Tuning a minibinder against a DUF2384 protein

The target is a bacterial DUF2384 domain-containing protein, possibly just one domain of it.

Target sequence: MSSVIVRKLDSLRKSGAMNITDVANVLGTTPATVSRWNSGKASPQRAKELLLVELEYVVDRLQEFYTPEEARLWIFSRHRLLQDRKPADLIQQGDIDPVLAAIEQLADLVYV

Starting binder, 65 residues: SEKERALEEILALRLIIKRLEKRVEELKEEDPGDPGAKAEIKILEAKIEILEQEIDEYFQLYAAQ

A model of the two together, with the target as the first chain:
């Protein structure tokens, strides 16, 4: 199994406080499936691998502003800037652009 | 809901803290040793600590939901 996938799951846990269930919820799959990726018993389908890459990128961008638990909360919370949508849902739907735009607005608030 | 409000407050307060931390670092780099800068840094650090405590209180409220 790909050590890249295991490293991404580890990064999400450490930098975004995301356990296996949290990752499964964002990717639209089950905790059992993510557990099999983490143990090397299975590899994600290409579409799920793409979502995992995008989720890792979002978490990496949030590290500048938030602790890991706060980044997790941001991902799973509704935001007025996203018309009361959750970043987690937008990522699952493959609609990453609004999420990245919202992160850029965080940067604008901090680096006036 | 109360849970959603608590989450919104946590996230907003953290950004305020980041902005105050940036100001503290600017004062340390540009005006090292200046008594006025040192006084402002102390005030900002006290505000940061108060805001950190508020975040902790909102996390407790969130966990109670």

The target's site spans helices and loops, mixing aromatic F65, Y66, W74 and Y111 with aliphatic L73, L106, L109 and V110 and acidic E64, E69 and E70. Two binder helices face it. Each step mutates the current lead, the best binder so far. All structures and outcomes here are predictions from a model, not experimental findings.

Problem: Binder K22, in the first helix, rests against target Y111. What does K22→Y do to affinity?

Solution: It raises predicted affinity greatly, giving a new lead. Y22 still meets target Y111, and its ring probably offers that aromatic partner a broader, firmer surface than flexible lysine does.

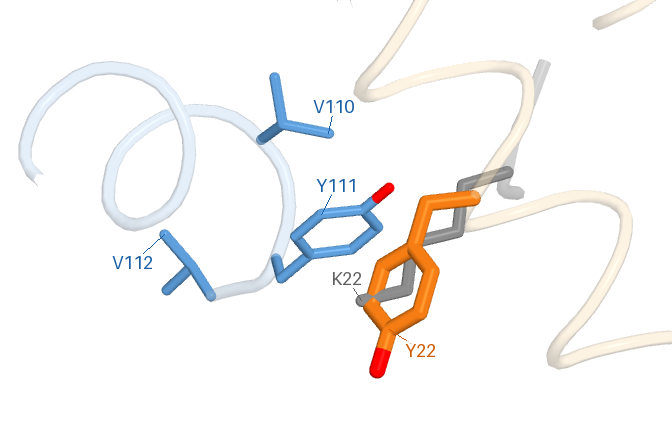
K22→Y near target V110, Y111 and V112, with the old side chain gray, the new one orange and target residues blue. Dashes in these pictures mark polar contacts in a single prediction; the discussion ignores those that don't recur across predictions.

Problem: Binder L15 touches target Y66 and L106, while F59, in the second helix, touches E69, E70 and L73. Where does L15→M with F59→Y rank against the current lead?

Solution: Far below it in predicted binding. M15 adds target F65 and V110, but Y59 loses E70 and binder Y62 leaves L73. The second helix may sit less well, though either mutation could be responsible.

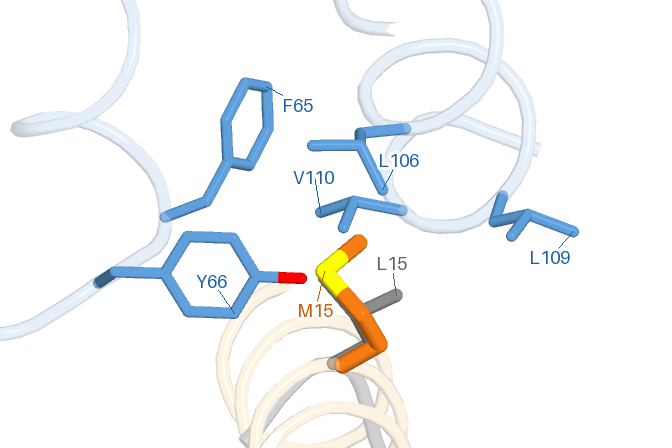
L15→M among target F65, Y66, L106, L109 and V110.

Problem: Binder R14 lies against target Y66 and forms a salt bridge with E70; Y22 meets Y111, and F59 meets E69, E70 and L73. How do R14→V, Y22→F and F59→W together stack up?

Solution: Far behind the current lead, as modelled, with no reliable placement on the target. Valine cannot form the salt bridge, a plausible cause that this step does not isolate.

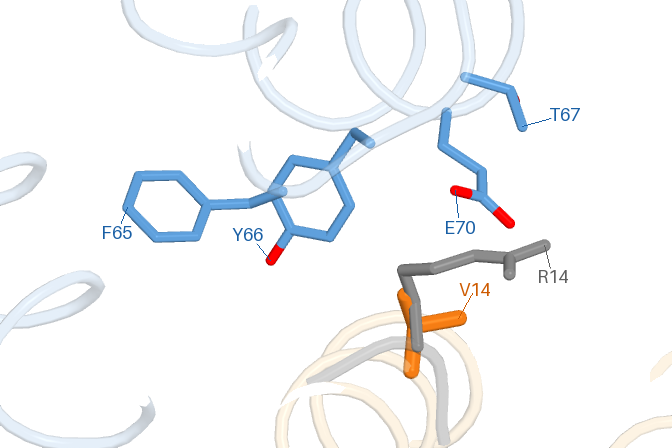
R14→V beside target F65, Y66, T67 and E70.

Problem: In the first helix, binder L7 touches target L73, and L15 touches Y66 and L106. Would L7→A with L15→I leave binding unaffected?

Solution: No, predicted binding rises, and both mutations carry forward. A7 keeps target L73, I15 extends to L109 and V110, and binder L11 gains L73. Isoleucine's branching may fit the hydrophobic patch better, or alanine may let the helix settle closer.

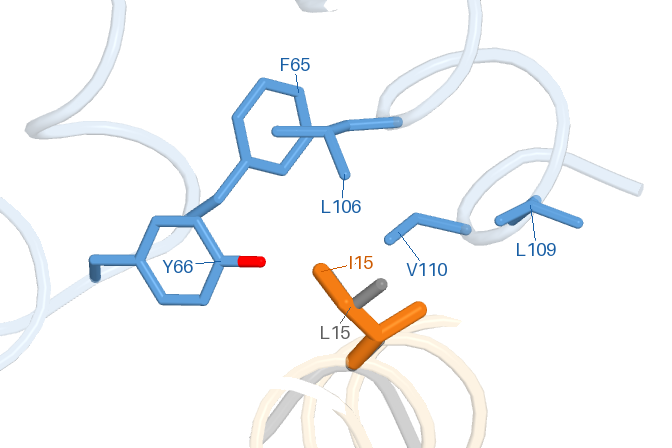
L15→I among target Y66, L106, L109 and V110.

Problem: Binder I10 touches target E70 and L73, while L11 touches both plus Y66 and W74. Does I10→Y with L11→V make a stronger or weaker binder?

Solution: A much weaker one, by prediction, with no dependable bound arrangement. Tyrosine may crowd the interface, while the shorter valine may fall short of the target's rings.

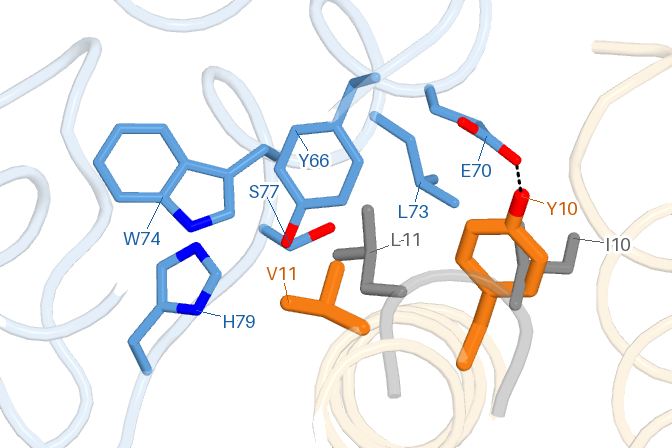
I10→Y and L11→V near target Y66, E70, L73 and W74.

Problem: Farther along that helix, binder K18 contacts target F65 and V110, and R19 contacts V112. Does K18→E with R19→I gain or lose affinity?

Solution: It loses a great deal of computed affinity, and its position becomes uncertain. Removing two positive charges and adding a negative one probably suits this acidic site poorly.

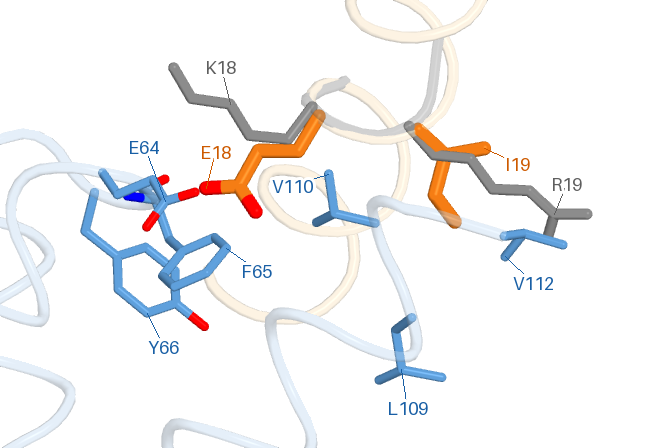
K18→E and R19→I, overlaid on the earlier pose, near target E64, F65, V110 and V112.

Problem: Binder E9 and E30, in the first helix, and D31, in the loop, have no lasting target contacts. What do E9→M, E30→N and D31→H do to affinity?

Solution: They lower predicted affinity sharply. The binder shifts: M9 reaches target E49 and L50, H31 reaches Y111, and A7 leaves L73. The new contacts may draw it into a poorer position.

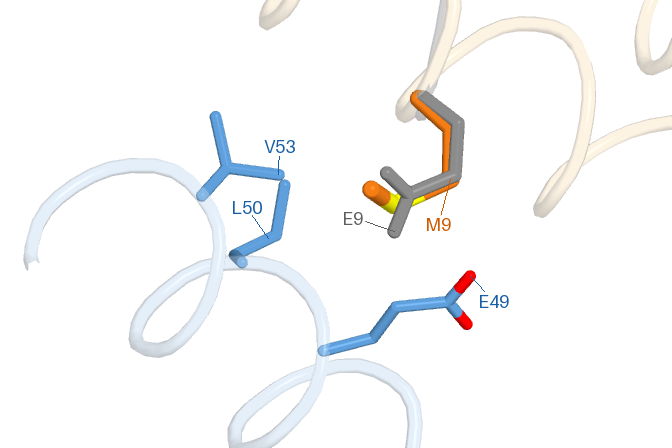
E9→M near target E49, L50 and V53, with the old binder overlaid on the new pose.

Problem: Binder L11 sits among target Y66, E70, L73 and W74, Y22 meets Y111, and second-helix I55 grazes E70. How should the L11→Y, Y22→I and I55→E variant rank?

Solution: Far below the current lead in modelled binding, without a trustworthy docked structure. Possible causes include a buried hydroxyl at 11, the lost ring at 22 and repulsion between binder E55 and target E70.

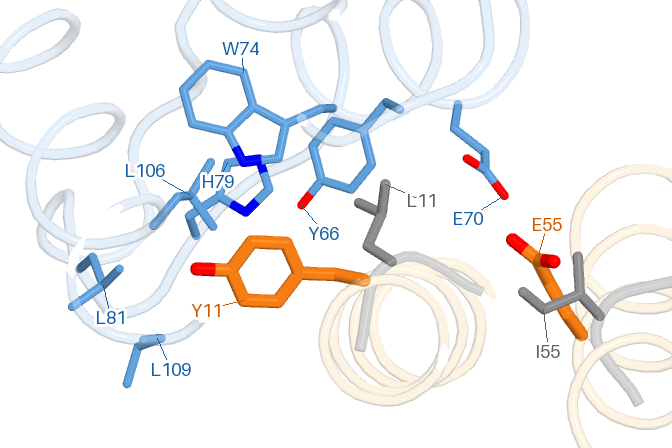
L11→Y and I55→E near target Y66, E70, W74 and H79.

Problem: Binder A7 touches target L73, I10 touches E70 and L73, and I15 touches Y66, L106, L109 and V110. How does combining A7→D, I10→V and I15→F compare with the current lead?

Solution: It falls far behind in predicted binding. D7 and F15 keep their partners, but V10 only brushes target L73. Binder Y58 replaces Y62 on L73, and Y22 loses target Y111. A charge against leucine may be costly, as may extra bulk at 15.

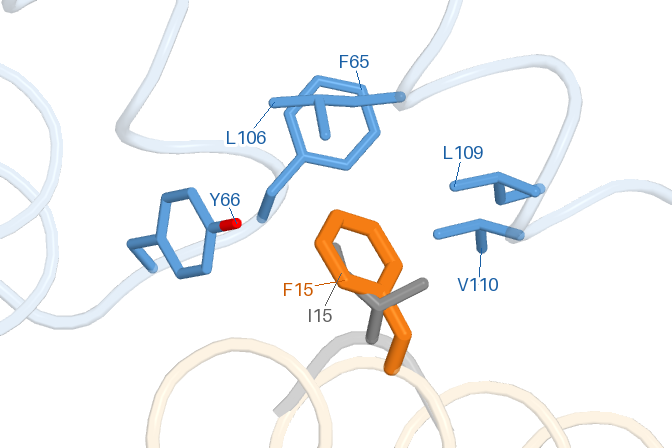
I15→F among target Y66, L106, L109 and V110.

Problem: Binder I10 meets target E70 and L73, while R14 lies on Y66 and pairs with E70. Is binding unaffected by I10→L with R14→Y?

Solution: No, it is predicted to drop steeply, and no clear binding mode emerges. As with valine, the missing positive charge at 14 is a likely contributor.

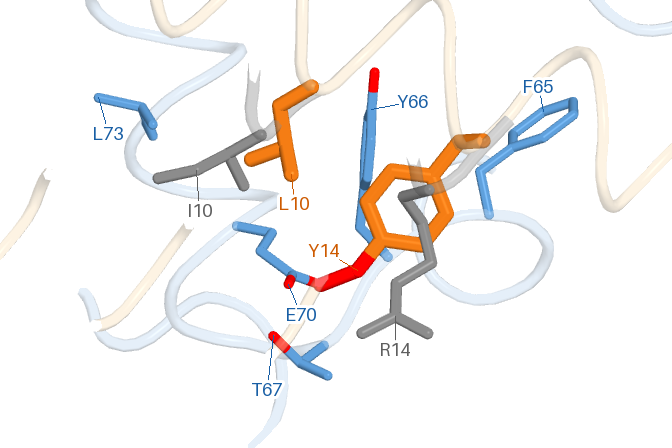
I10→L and R14→Y near target Y66, E70 and L73.

Problem: Binder I43, in the second helix, makes no persistent target contact. Is the I43→A variant stronger or weaker than the current lead?

Solution: Weaker, by prediction. Binder I10 loses target E70 and L73, and binder Y58 replaces Y62 on L73. Binder I15 gains target F65, and E8 hydrogen-bonds to the backbone of target R80. The effect seems indirect, perhaps through the binder's internal packing.

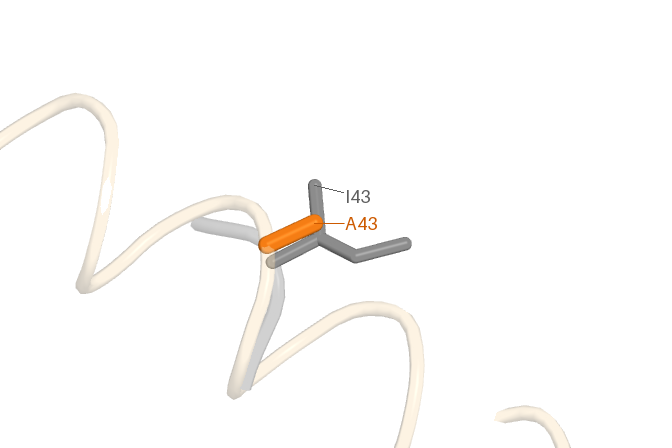
I43→A, with no target residue near enough to draw.

Problem: Binder R14 contacts target Y66 and E70, and F59 contacts E69, E70 and L73. Is affinity gained or lost with R14→S and F59→Y?

Solution: Much predicted affinity is lost. S14 keeps target Y66 but offers E70 a hydrogen bond in place of the salt bridge. Y59 retains only L73, and binder I10 leaves E70. A looser hold on the target's acidic patch probably matters.

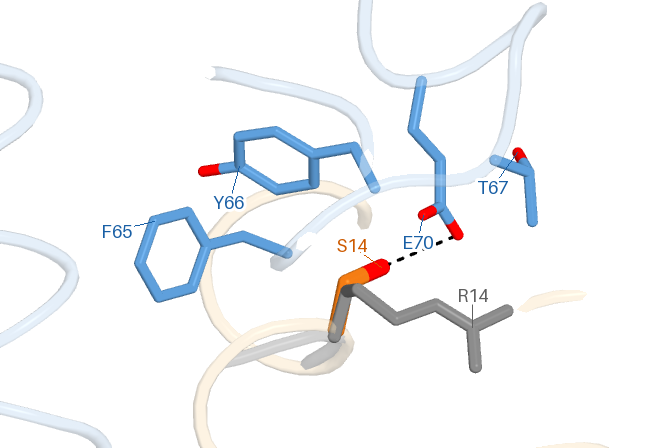
R14→S beside target F65, Y66, T67 and E70.

Problem: Binder I10 lies against target E70 and L73. What does I10→E alone do to affinity?

Solution: It lowers computed affinity greatly, leaving the binder without a convincing placement. Glutamate probably repels target E70 and is a poor partner for nonpolar L73.

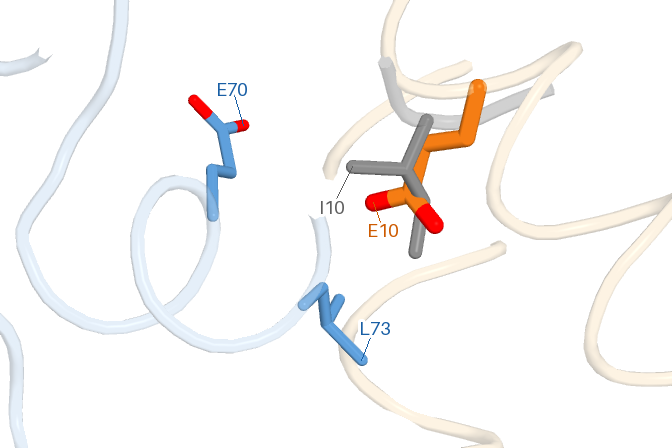
I10→E beside target E70 and L73.

Problem: Binder R19 touches target V112, I43 has no regular target partner, and F59 touches E69, E70 and L73. Where do R19→A, I43→A and F59→W together rank?

Solution: Above the current lead in predicted binding, so all three carry forward. A19 meets target V110, W59 covers E69 and L73, and binder I10 loses E70. Since I43→A alone is unfavorable, the small side chain at 19 or the broad ring at 59 may supply the gain, though neither is isolated.

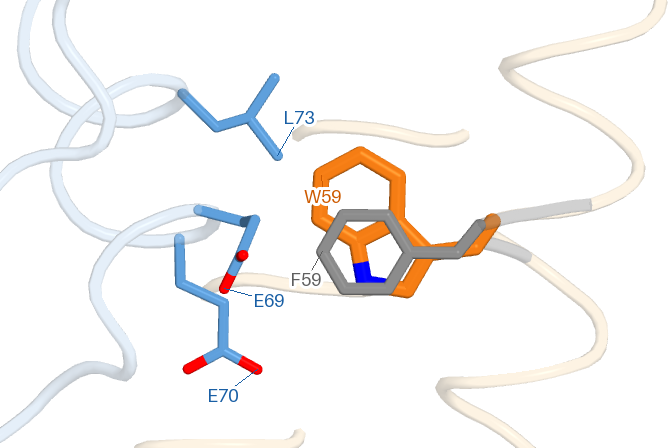
F59→W beside target E69, E70 and L73.

Problem: Binder R14 engages target Y66 and E70, and second-helix Y62 rests on L73. How does R14→K with Y62→L stack up?

Solution: Behind the current lead in modelled binding. Both positions keep their contacts, including the salt bridge, while binder I15 gains target F65 and K18 hydrogen-bonds to the backbone of E64. These contacts do not explain the decline.

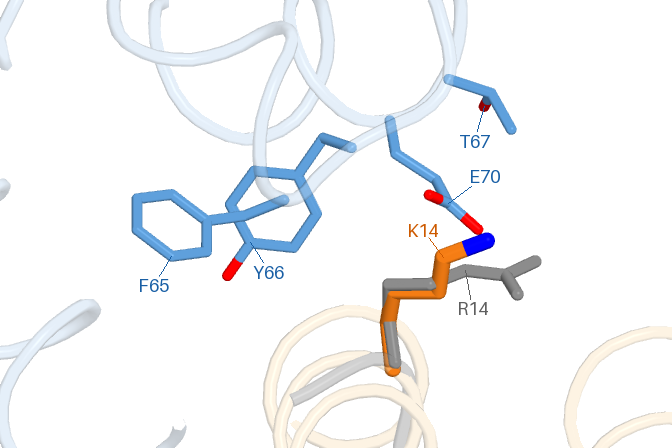
R14→K beside target F65, Y66, T67 and E70.

Problem: Binder I10, A19 and Y22 touch target L73, V110 and Y111, respectively. Would I10→E, A19→L and Y22→H leave binding as it is?

Solution: No, predicted binding drops heavily, and the bound geometry is unresolved. Glutamate at 10, already harmful alone, may be enough, so little can be concluded about the other two.

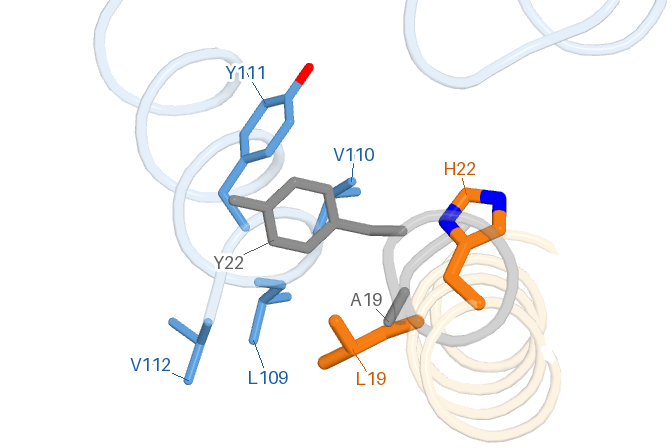
A19→L and Y22→H near target L109, V110, Y111 and V112.

Problem: Binder K18 lies against target F65 and V110. Does K18→Y give a stronger binder or a weaker one?

Solution: A weaker one, as computed. Y18 keeps both partners and hydrogen-bonds to target E64 and Y111. However, binder I15 trades L109 and V110 for F65, and A19 loses V110. The ring seems to win its contacts at its neighbors' expense.

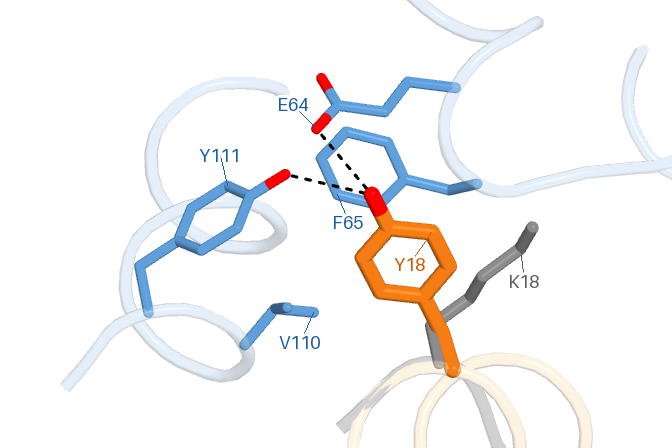
K18→Y among target E64, F65, V110 and Y111.

Problem: Binder L11 contacts target Y66, E70, L73 and W74. Does L11→F gain or lose affinity?

Solution: Neither; predicted affinity is about the same, and the current lead stays. F11 gives up target E70 and reaches S77 and H79. Binder I10 swaps L73 for E70, I15 gains F65, and W59 gains E70. The ring appears to fit, with gains and losses cancelling.

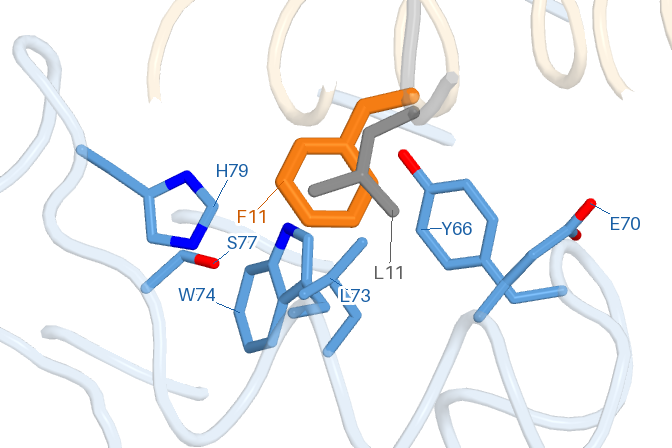
L11→F among target Y66, L73, W74, S77 and H79.

The best design overall carries L7→A, L15→I, R19→A, K22→Y, I43→A and F59→W, and is predicted to bind far better than the start, with a confidently modelled interface.

Final sequence: SEKERAAEEILALRIIIKALEYRVEELKEEDPGDPGAKAEIKALEAKIEILEQEIDEYWQLYAAQ

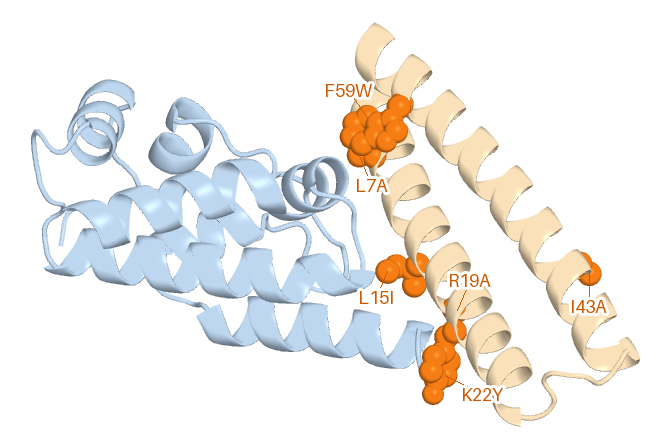
The final complex, with the target pale blue, the binder pale orange and side chains that differ from the start as orange spheres.

The predictions favor a largely hydrophobic face on the binder's first helix: isoleucine at 10 against target L73, leucine or phenylalanine at 11 against Y66 and W74, and isoleucine at 15 against Y66, L106, L109 and V110. They also favor arginine at 14 to pair with target E70, lysine at 18 across F65 and V110, and tyrosine at 22 against Y111, the clearest single gain. On the second helix, aromatic W59 and Y62 cover target L73. Alanine suits binder positions 7 and 19, although these choices, like I15 and W59, are supported only in combination.

The predictions argue against an acidic residue at binder position 10 and tyrosine at 18. Variants with an uncharged residue at 14, glutamate at 18 or tyrosine at 59 also fare poorly, always alongside other mutations. Extra contacts do not by themselves improve predicted binding, so each new side chain is best judged together with what its neighbors keep or lose.